Designing an antibody against a NIPSNAP domain-containing protein

The target was a NIPSNAP domain-containing protein from Pseudomonadota: MLLDVRTYTARPGTLKKHLALYEEYGFDIQRKHLGEPLAYLVAESGKLNCYTHIWVYQDAADRSERRNNLQADPAWAVYLEKSANAAYLVSQENQLMTPAKFAPLK

The starting antibody Fv, numbered sequentially along each chain, was: VH: QVQLVQSGAEVKKPGASVKVSCKAFGYTFTNYYIHWVRQAPGQGLEWVGWIKFNNGNTNYAQKFQGRVTMTRDTSISTAYMELSRLRSDDTAVYYCARFDLNQGGVDIWGQGTMVTVSS VL: DIQMTQSPSSVSASVGDRVTIACRASESKFAIINWYQQRPGKAPQLLIYADSNLHSGVPSRFSGSGSGTDFTLTINSLQPEDFATYYCQQEDFPLFTFGGGTKLEIK

Folding the sequences together gives this model.
């Protein structure tokens, strides 16, 4: 099991607009190719105006294949263009992680 | 304090070009946009375009496409707007303004540069 | 380029009044609306960013609201220093557009 833990930061005051844009144009397409996200979390304290979303893969080869299929979908390109034009996001980062042996997630 | 200081007033004849400078002072991240906005006497604000300071990418309002060129010199923290083939209705105060993605909105404005075009 | 309408073009009001200024954006529901104040002879100053967020140092009597294509700036309990022209501005990256302005005159 390989987890891709992604944290995106939006300009102050724009996170809700970004999530609405993503929900309308990006979420269904991303799910079609990547499956259901493990979590989709909005920051309540600390570093504000950011959110974390987590995707689960069998391994790095599975991640590469599913992400390639996503990037080849014209509907994903439409979302990426709208997101770039809206310019809500200021940064994004990820970590590839595996569950600890004792964790409930396996 | 971050501030934007613009070059002085210009008087030009129709058909000439003008180049206005906008120098940033204070602590400056290179990941911001400089917008240019003009205001004809007694009129409203008109967006001319922007330049992204770190990579030099530009976007211009359709009205100015082909007549405006925006550039920057990162070594002196200065942006430039050049407007060519001037005509009398280009007479305006030209503002530069900083758009910083981390601060929200266009938050810092230069003092303005009066450009007068008359024969 | 995007089109904006702003109304009224001018308004006269007394100190203490509530004033509302309207802005109709182009049809992009994901555009951002910002509001600016320009006092006579001065550069514009940001009041409201991303529809409803007060810029640092702006008095709480200013508020922004709206969604879709219809947006408003409200000034509650108008003060003498609020005599100025107000502009809405649409962000629809990479494009930006200002409304025509509303001149607010204090009676």
């Amino acid at each position: 099991m390989l987890l891709d833990v992604r944290t995106y930061t939006a300009r102050p005051g724009t996170l809700k607009k970004h999530l609405a844009l993503y929900e309308e144009y990006g979420f269904d397409i991303q799910r079609k190719h990547l499956g259901e996200p493990l979590a989709y979390l909005v920051a309540e304290s600390g570093k504000l105006n950011c959110y974390t979303h987590i995707w689960v893969y069998q391994d790095a080869a599975d991640r590469s294949e599913r992400r390639n299929n996503l990037q080849a979908d014209p509907a994903w390109a439409v979302y990426l263009e709208k997101s770039a034009n809206a310019a809500y996001l200021v940064s994004q980062e990820n970590q590839l992680m595996t569950p600890a042996k004792f964790a409930p997630l396996k | 304090q971050v501030q934007l200081v613009q070059s002085g007033a210009e008087v030009k004849k129709p058909g000439a070009s003008v180049k206005v400078s906008c120098k940033a002072f204070g602590y400056t991240f290179t990941n911001y946009y400089i917008h240019w906005v003009r205001q004809a006497p007694g009129q409203g604000l008109e967006w001319v375009g922007w330049i992204k300071f770190n990579n030099g990418n530009t976007n211009y309002a359709q009205k100015f496409q082909g007549r405006v060129t925006m550039t920057r010199d990162t070594s002196i923290s200065t942006a430039y707007m050049e407007l060519s083939r001037l005509r009398s209705d280009d007479t305006a105060v030209y503002y530069c303004a900083r758009f910083d993605l981390n601060q929200g909105g266009v938050d810092i404005w230069g003092q303005g540069t009066m450009v007068t075009v008359s024969s | 380029d995007i089109q904006m309408t702003q109304s009224p073009s001018s308004v006269s009001a007394s100190v203490g009044d509530r004033v509302t200024i309207a802005c109709r954006a182009s049809e992009s529901k994901f555009a951002i609306i910002n509001w600016y104040q320009q006092r006579p002879g001065k550069a514009p100053q940001l009041l409201i960013y991303a529809d409803s967020n007060l810029h640092s140092g702006v008095p709480s009597r200013f508020s922004g609201s709206g969604s879709g294509t219809d947006f408003t700036l409200t000034i509650n309990s108008l003060q003498p220093e609020d005599f100025a022209t107000y502009y809405c501005q649409q962000e629809d990256f990479p494009l930006f557009t200002f409304g025509g302005g509303t001149k607010l005159e204090i009676k």

All structures and binding changes here were computed predictions, not measurements.

The first design carried VH N102->Y and VL P94->G. The asparagine had only grazed target P12 and V90, and the proline target N85. With these mutations, the antibody was predicted to bind more tightly, and it became the working design. The tyrosine rested on target V90, and the glycine formed a backbone-to-backbone hydrogen bond with target N85. Either added nonpolar contact or a freer loop may have helped.

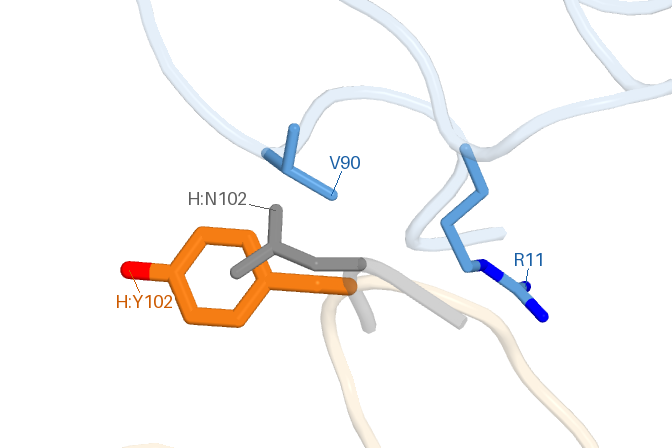
VH N102->Y is shown with the old side chain gray, the new one orange, and target R11 and V90 blue. These views use one predicted model apiece and draw its polar contacts as dashes; the text follows the consensus of the predictions, so the two can differ.

Next came VL I32->V and VL F93->S. The isoleucine had lain against target T14 and Y88, the phenylalanine against target L21, K82, N85 and A86. The predicted interface was far worse, with no reliable bound arrangement. Shrinking both side chains perhaps removed too much nonpolar surface.

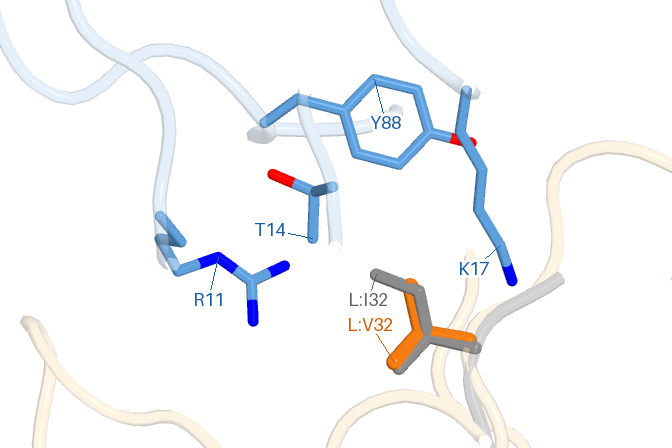
VL I32->V is shown with target R11, T14, K17 and Y88.

The same two residues, with the same contacts, were then changed by VL I32->L and VL F93->I. This variant seemed, in the model, to bind about as strongly as the working design, which stayed. The leucine met target T14 and K17, the isoleucine target L21 and K82. New contacts from VH Y33 and W50 may have offset losses that included the salt bridge from VL D51 to target K17.

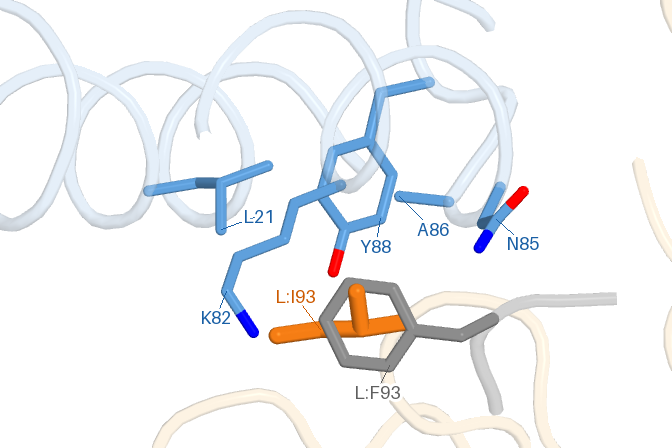
VL F93->I is shown with target L21, K82, N85, A86 and Y88.

Another design combined VL F93->I with VH Q103->E and VL K29->R. The glutamine had brushed target R11 and P12, and the lysine had formed a salt bridge with target E24. The set was predicted to be neutral and was not kept. The arginine preserved the bridge, the glutamate found no lasting partner, and the isoleucine touched target K82. Gains and losses elsewhere apparently balanced.

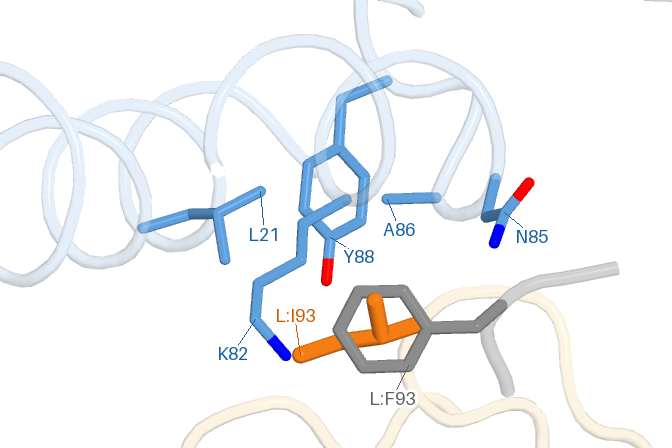
VL F93->I appears beside target L21, K82, N85, A86 and Y88.

VH Y102->K and VL G94->Y replaced the ring on target V90 and the glycine bonded to target N85. Computed binding came out far weaker, and the antibody could not be placed with confidence. A bulky residue may have been hard to fit where the glycine sat, though neither mutation was tested alone.

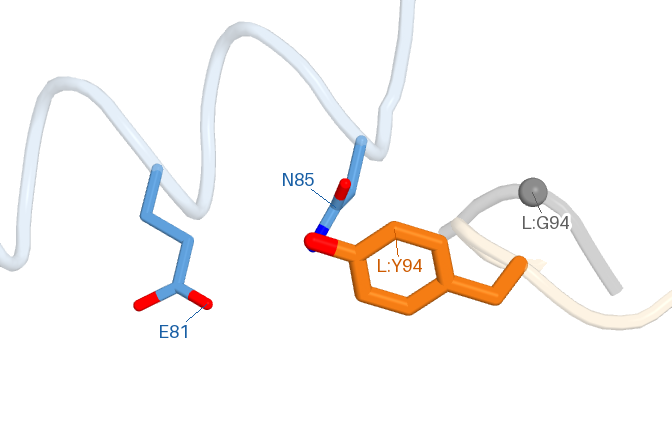
VL G94->Y is laid onto the earlier design's pose, near target E81 and N85.

Then came VL N53->Y and VL F93->L. The asparagine had skimmed target P12 and G13, while the phenylalanine still met target L21, K82, N85 and A86. With this pair present, the antibody's hold was expected to tighten, and this became the working design. The tyrosine settled onto target P12 and G13, plausibly because a flat ring suits proline and exposed backbone. The leucine touched target L21 and Y88. VH Y33 also engaged target A84 and A87, and VH F99 reached target R11, so the credit could not be assigned.

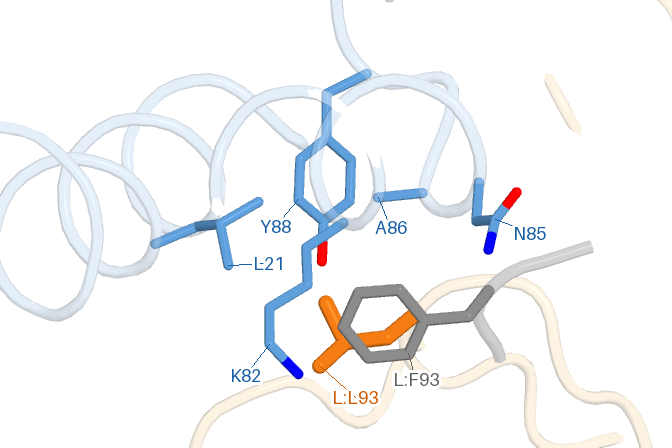
VL F93->L is shown with target L21, K82, N85, A86 and Y88.

The next design made VH F99->Y, VL I32->T and VL L93->I. On the target, the phenylalanine had touched R11, the isoleucine K17 and Y88, and the leucine L21 and Y88. The modelled antibody appeared to bind far less tightly and found no convincing fit. Added hydroxyl groups at nonpolar contacts were one possible cause.

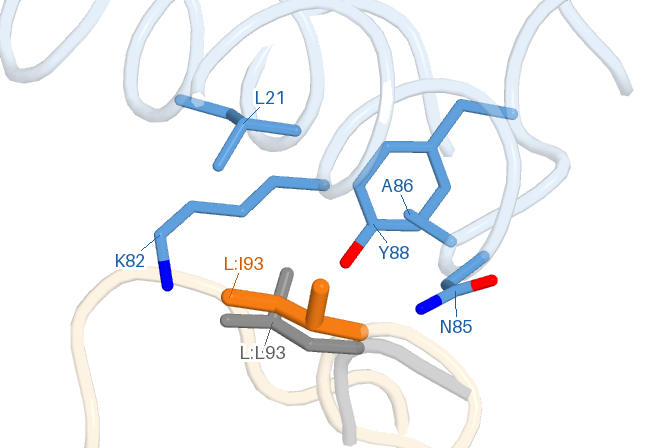
VL L93->I is shown with target L21, K82, N85, A86 and Y88.

VL K29->F and VL Y53->M changed the lysine paired with target E24 and the ring over target P12 and G13. The predicted interface was worse than the working design's. The phenylalanine lay along target K16, K17 and A20, while the methionine made no stable contact. The new packing probably could not repay the loss of both the salt bridge and the ring.

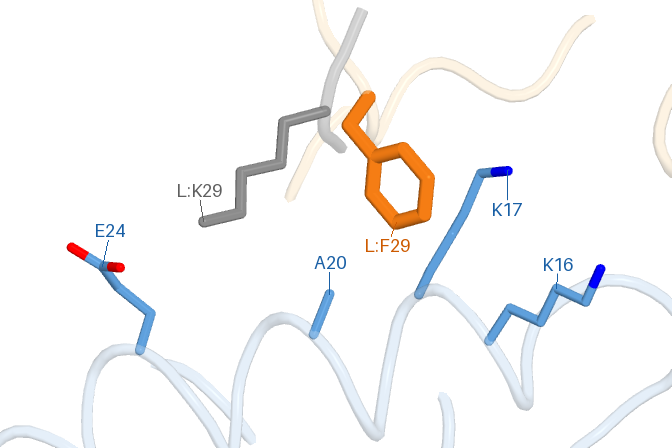
VL K29->F is shown with target K16, K17, A20 and E24.

VH F99->W, VH G104->E and VL Y53->V followed. The phenylalanine had leaned on target R11, which the glycine just reached, and the tyrosine had covered target P12 and G13. This variant seemed, by prediction, to bind much less strongly. The tryptophan still met target R11, but the glutamate held nothing and the valine scarcely reached target G13. Lost coverage there may have contributed, as may the loss of VH Y33's hydrogen bond.

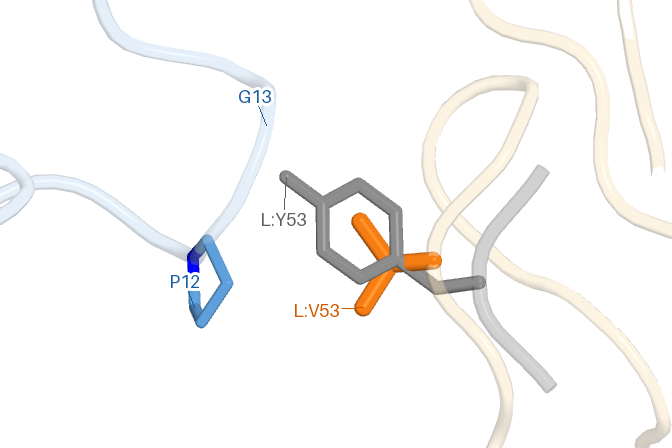
VL Y53->V is shown with target P12 and G13.

VH F99->D and VH Y102->W altered the rings on target R11 and V90, respectively. The pair was predicted to be strongly destabilizing for binding. The tryptophan stayed on target V90, but the aspartate formed no lasting contact, and VH L101 left target A87. An opposite charge near the arginine was apparently no substitute for packing against it.

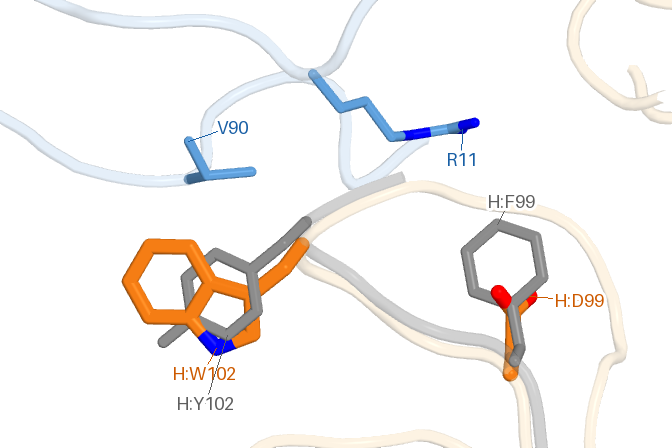
VH Y102->W and VH F99->D are shown with target R11 and V90.

Next were VL E91->Y and VL G94->D. The glutamate had formed a salt bridge with target R11, and the glycine by now only brushed target N85 and A86. Computed binding came out far weaker, without a trustworthy arrangement. Removing the charge pair was a likely cost, and replacing the glycine possibly another.

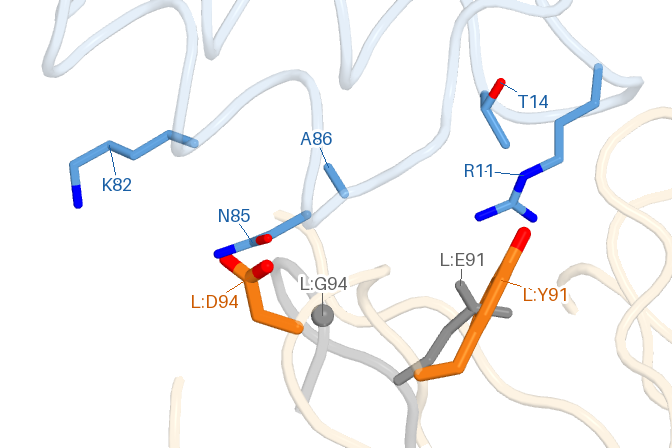
VL E91->Y and VL G94->D are laid onto the earlier design's pose, near target R11, T14, K82, N85 and A86.

VL Y53->R and VL E91->A exchanged the ring on target P12 and G13 and that same partner of target R11. With both present, the hold was expected to loosen greatly, and no dependable complex emerged. This again suggested that the salt bridge mattered, although losing the ring could also have explained it.

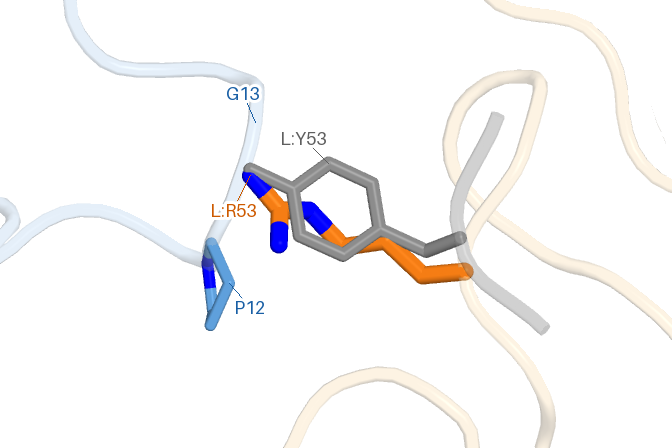
VL Y53->R is shown with target P12 and G13.

VH L101->Y and VH Y102->M changed neighbours resting on target A87 and V90, respectively. The modelled antibody appeared to bind about as tightly, and the working design stayed. Both new side chains met target V90, and VL G94 regained its backbone bond to target N85. This stretch of loop seemed tolerant of different uncharged residues.

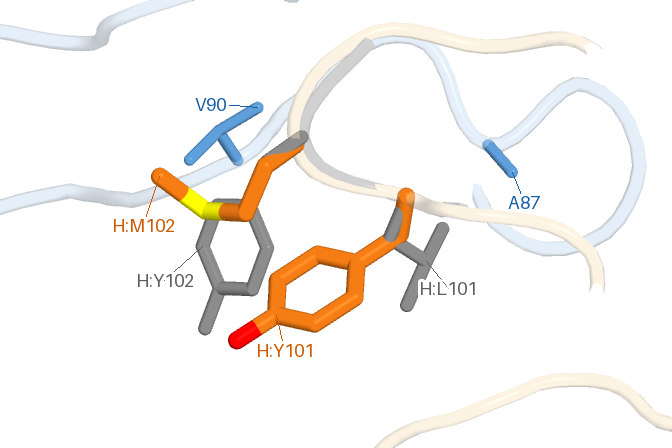
VH L101->Y and VH Y102->M are shown with target A87 and V90.

Then VL Y53->Q and VL L93->N replaced the tyrosine on target P12 and G13 and the leucine on target L21 and Y88. The predicted interface was far worse, and its geometry uncertain. Polar amides were presumably poor replacements on these largely nonpolar patches.

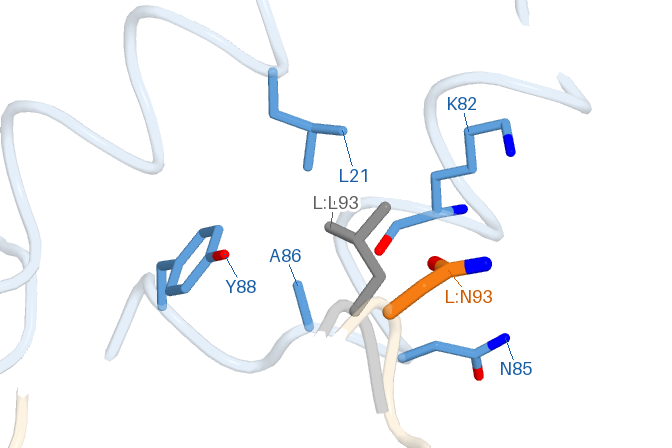
VL L93->N is shown with target L21, K82, N85, A86 and Y88.

Another design brought together VH Y33->F, VH N57->K and VH Y102->S. VH Y33 had touched target A87 and hydrogen-bonded to the backbone of target A84, the asparagine had no regular partner, and VH Y102 had rested on target V90. This variant seemed, in the model, to bind more strongly, and it became the working design. The phenylalanine kept target A87, the lysine hydrogen-bonded to target N85, and the serine only grazed target R11, P12 and V90. The new bond may have outweighed the lost contacts, but it was not tested separately.

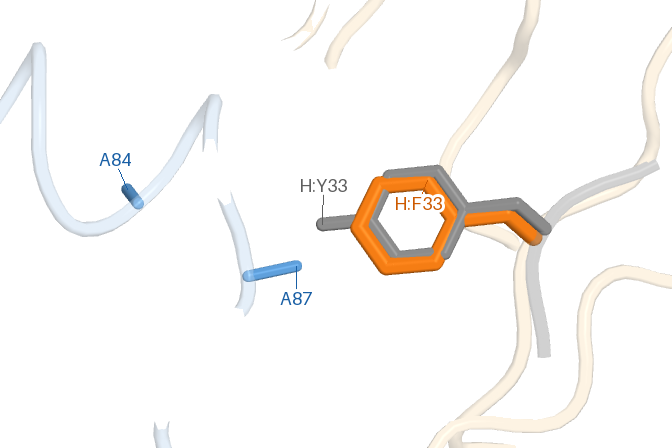
VH Y33->F is shown with target A84 and A87.

VL Y49->W, VL L93->I and VL G94->E came next. The framework tyrosine had lightly touched target P12, the leucine had pressed on target L21, and the glycine had skimmed target N85 and A86. The set was predicted to destabilize binding severely, leaving no credible placement. Every design replacing VL G94 had fared similarly, suggesting a need for its small size or flexibility, though other mutations always came along.

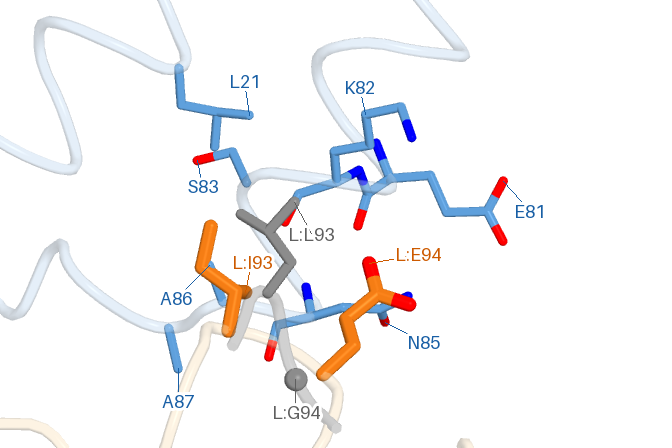
VL L93->I and VL G94->E are laid onto the earlier design's pose, near target L21 and E81 through A87.

VH K57->Y, VH Q103->W and VL I32->L were then combined. On the target, the lysine had bonded to N85, the glutamine had brushed R11 and P12, and the isoleucine had met K17 and Y88. Computed binding came out weaker than for the working design. Neither new ring held a contact, and the leucine kept only target K17. Letting go of target N85 and Y88 was the likely cost.

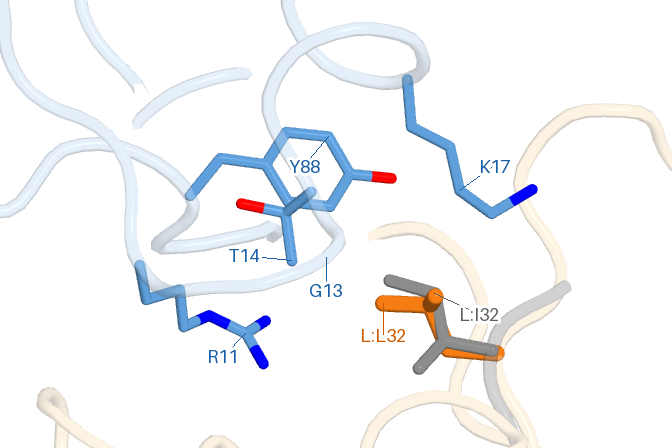
VL I32->L is shown with target R11, G13, T14, K17 and Y88.

VH K57->L and VL A31->W changed the lysine bonded to target N85 and an alanine whose backbone bonded to target K17. With these present, the hold was expected to loosen sharply. The leucine hardly reached target A84 and N85, while the tryptophan kept the backbone bond. Losing the lysine's bond may have hurt, but the contacts did not explain so large a drop.

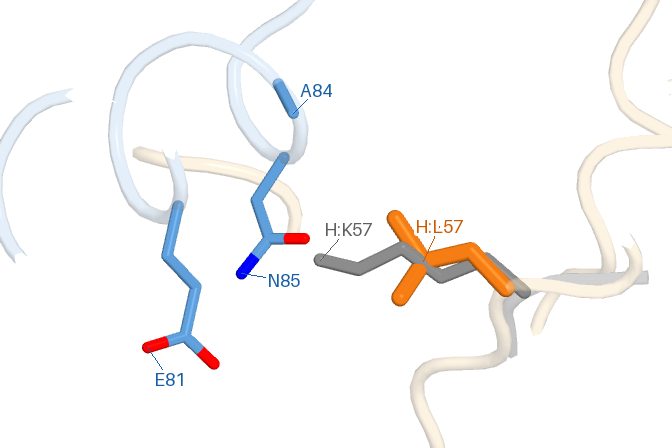
VH K57->L is shown with target E81, A84 and N85.

The best design overall carried VH Y33->F, N57->K and N102->S, with VL N53->Y, F93->L and P94->G. It was predicted to bind far better than the start, with moderate confidence in its interface. Its sequence was: VH: QVQLVQSGAEVKKPGASVKVSCKAFGYTFTNYFIHWVRQAPGQGLEWVGWIKFNNGKTNYAQKFQGRVTMTRDTSISTAYMELSRLRSDDTAVYYCARFDLSQGGVDIWGQGTMVTVSS VL: DIQMTQSPSSVSASVGDRVTIACRASESKFAIINWYQQRPGKAPQLLIYADSYLHSGVPSRFSGSGSGTDFTLTINSLQPEDFATYYCQQEDLGLFTFGGGTKLEIK

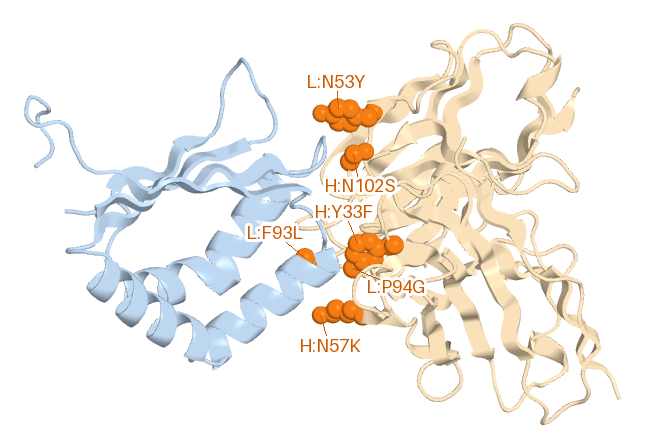
The final complex shows the target pale blue, the antibody pale orange, and side chains that differ from the start as orange spheres.

So what did this target want? The predictions favored two salt bridges, from an acidic VL 91 to target R11 and from a basic VL 29 to target E24. They favored nonpolar packing by VL F30 on target A20 and L21, VL I32 on target K17 and Y88, and VL L93 on target L21, with the backbone of VL A31 bonded to target K17. Aromatic rings covered other patches, with VL Y53 on target P12 and G13, VH F99 on target R11, VH F33 on target A87 and VH W50 on target N85. A lysine at VH 57 supplied a hydrogen bond to that same asparagine, whereas VH 102 did not need a ring.

Because mutations always came in groups, each preference remained an inference. Taken together, the predictions favored keeping glycine at VL 94 and avoiding polar residues at VL 32 and 93, the removal of either salt bridge, and the loss of the VH 57 lysine or the rings at VL 53 and VH 99.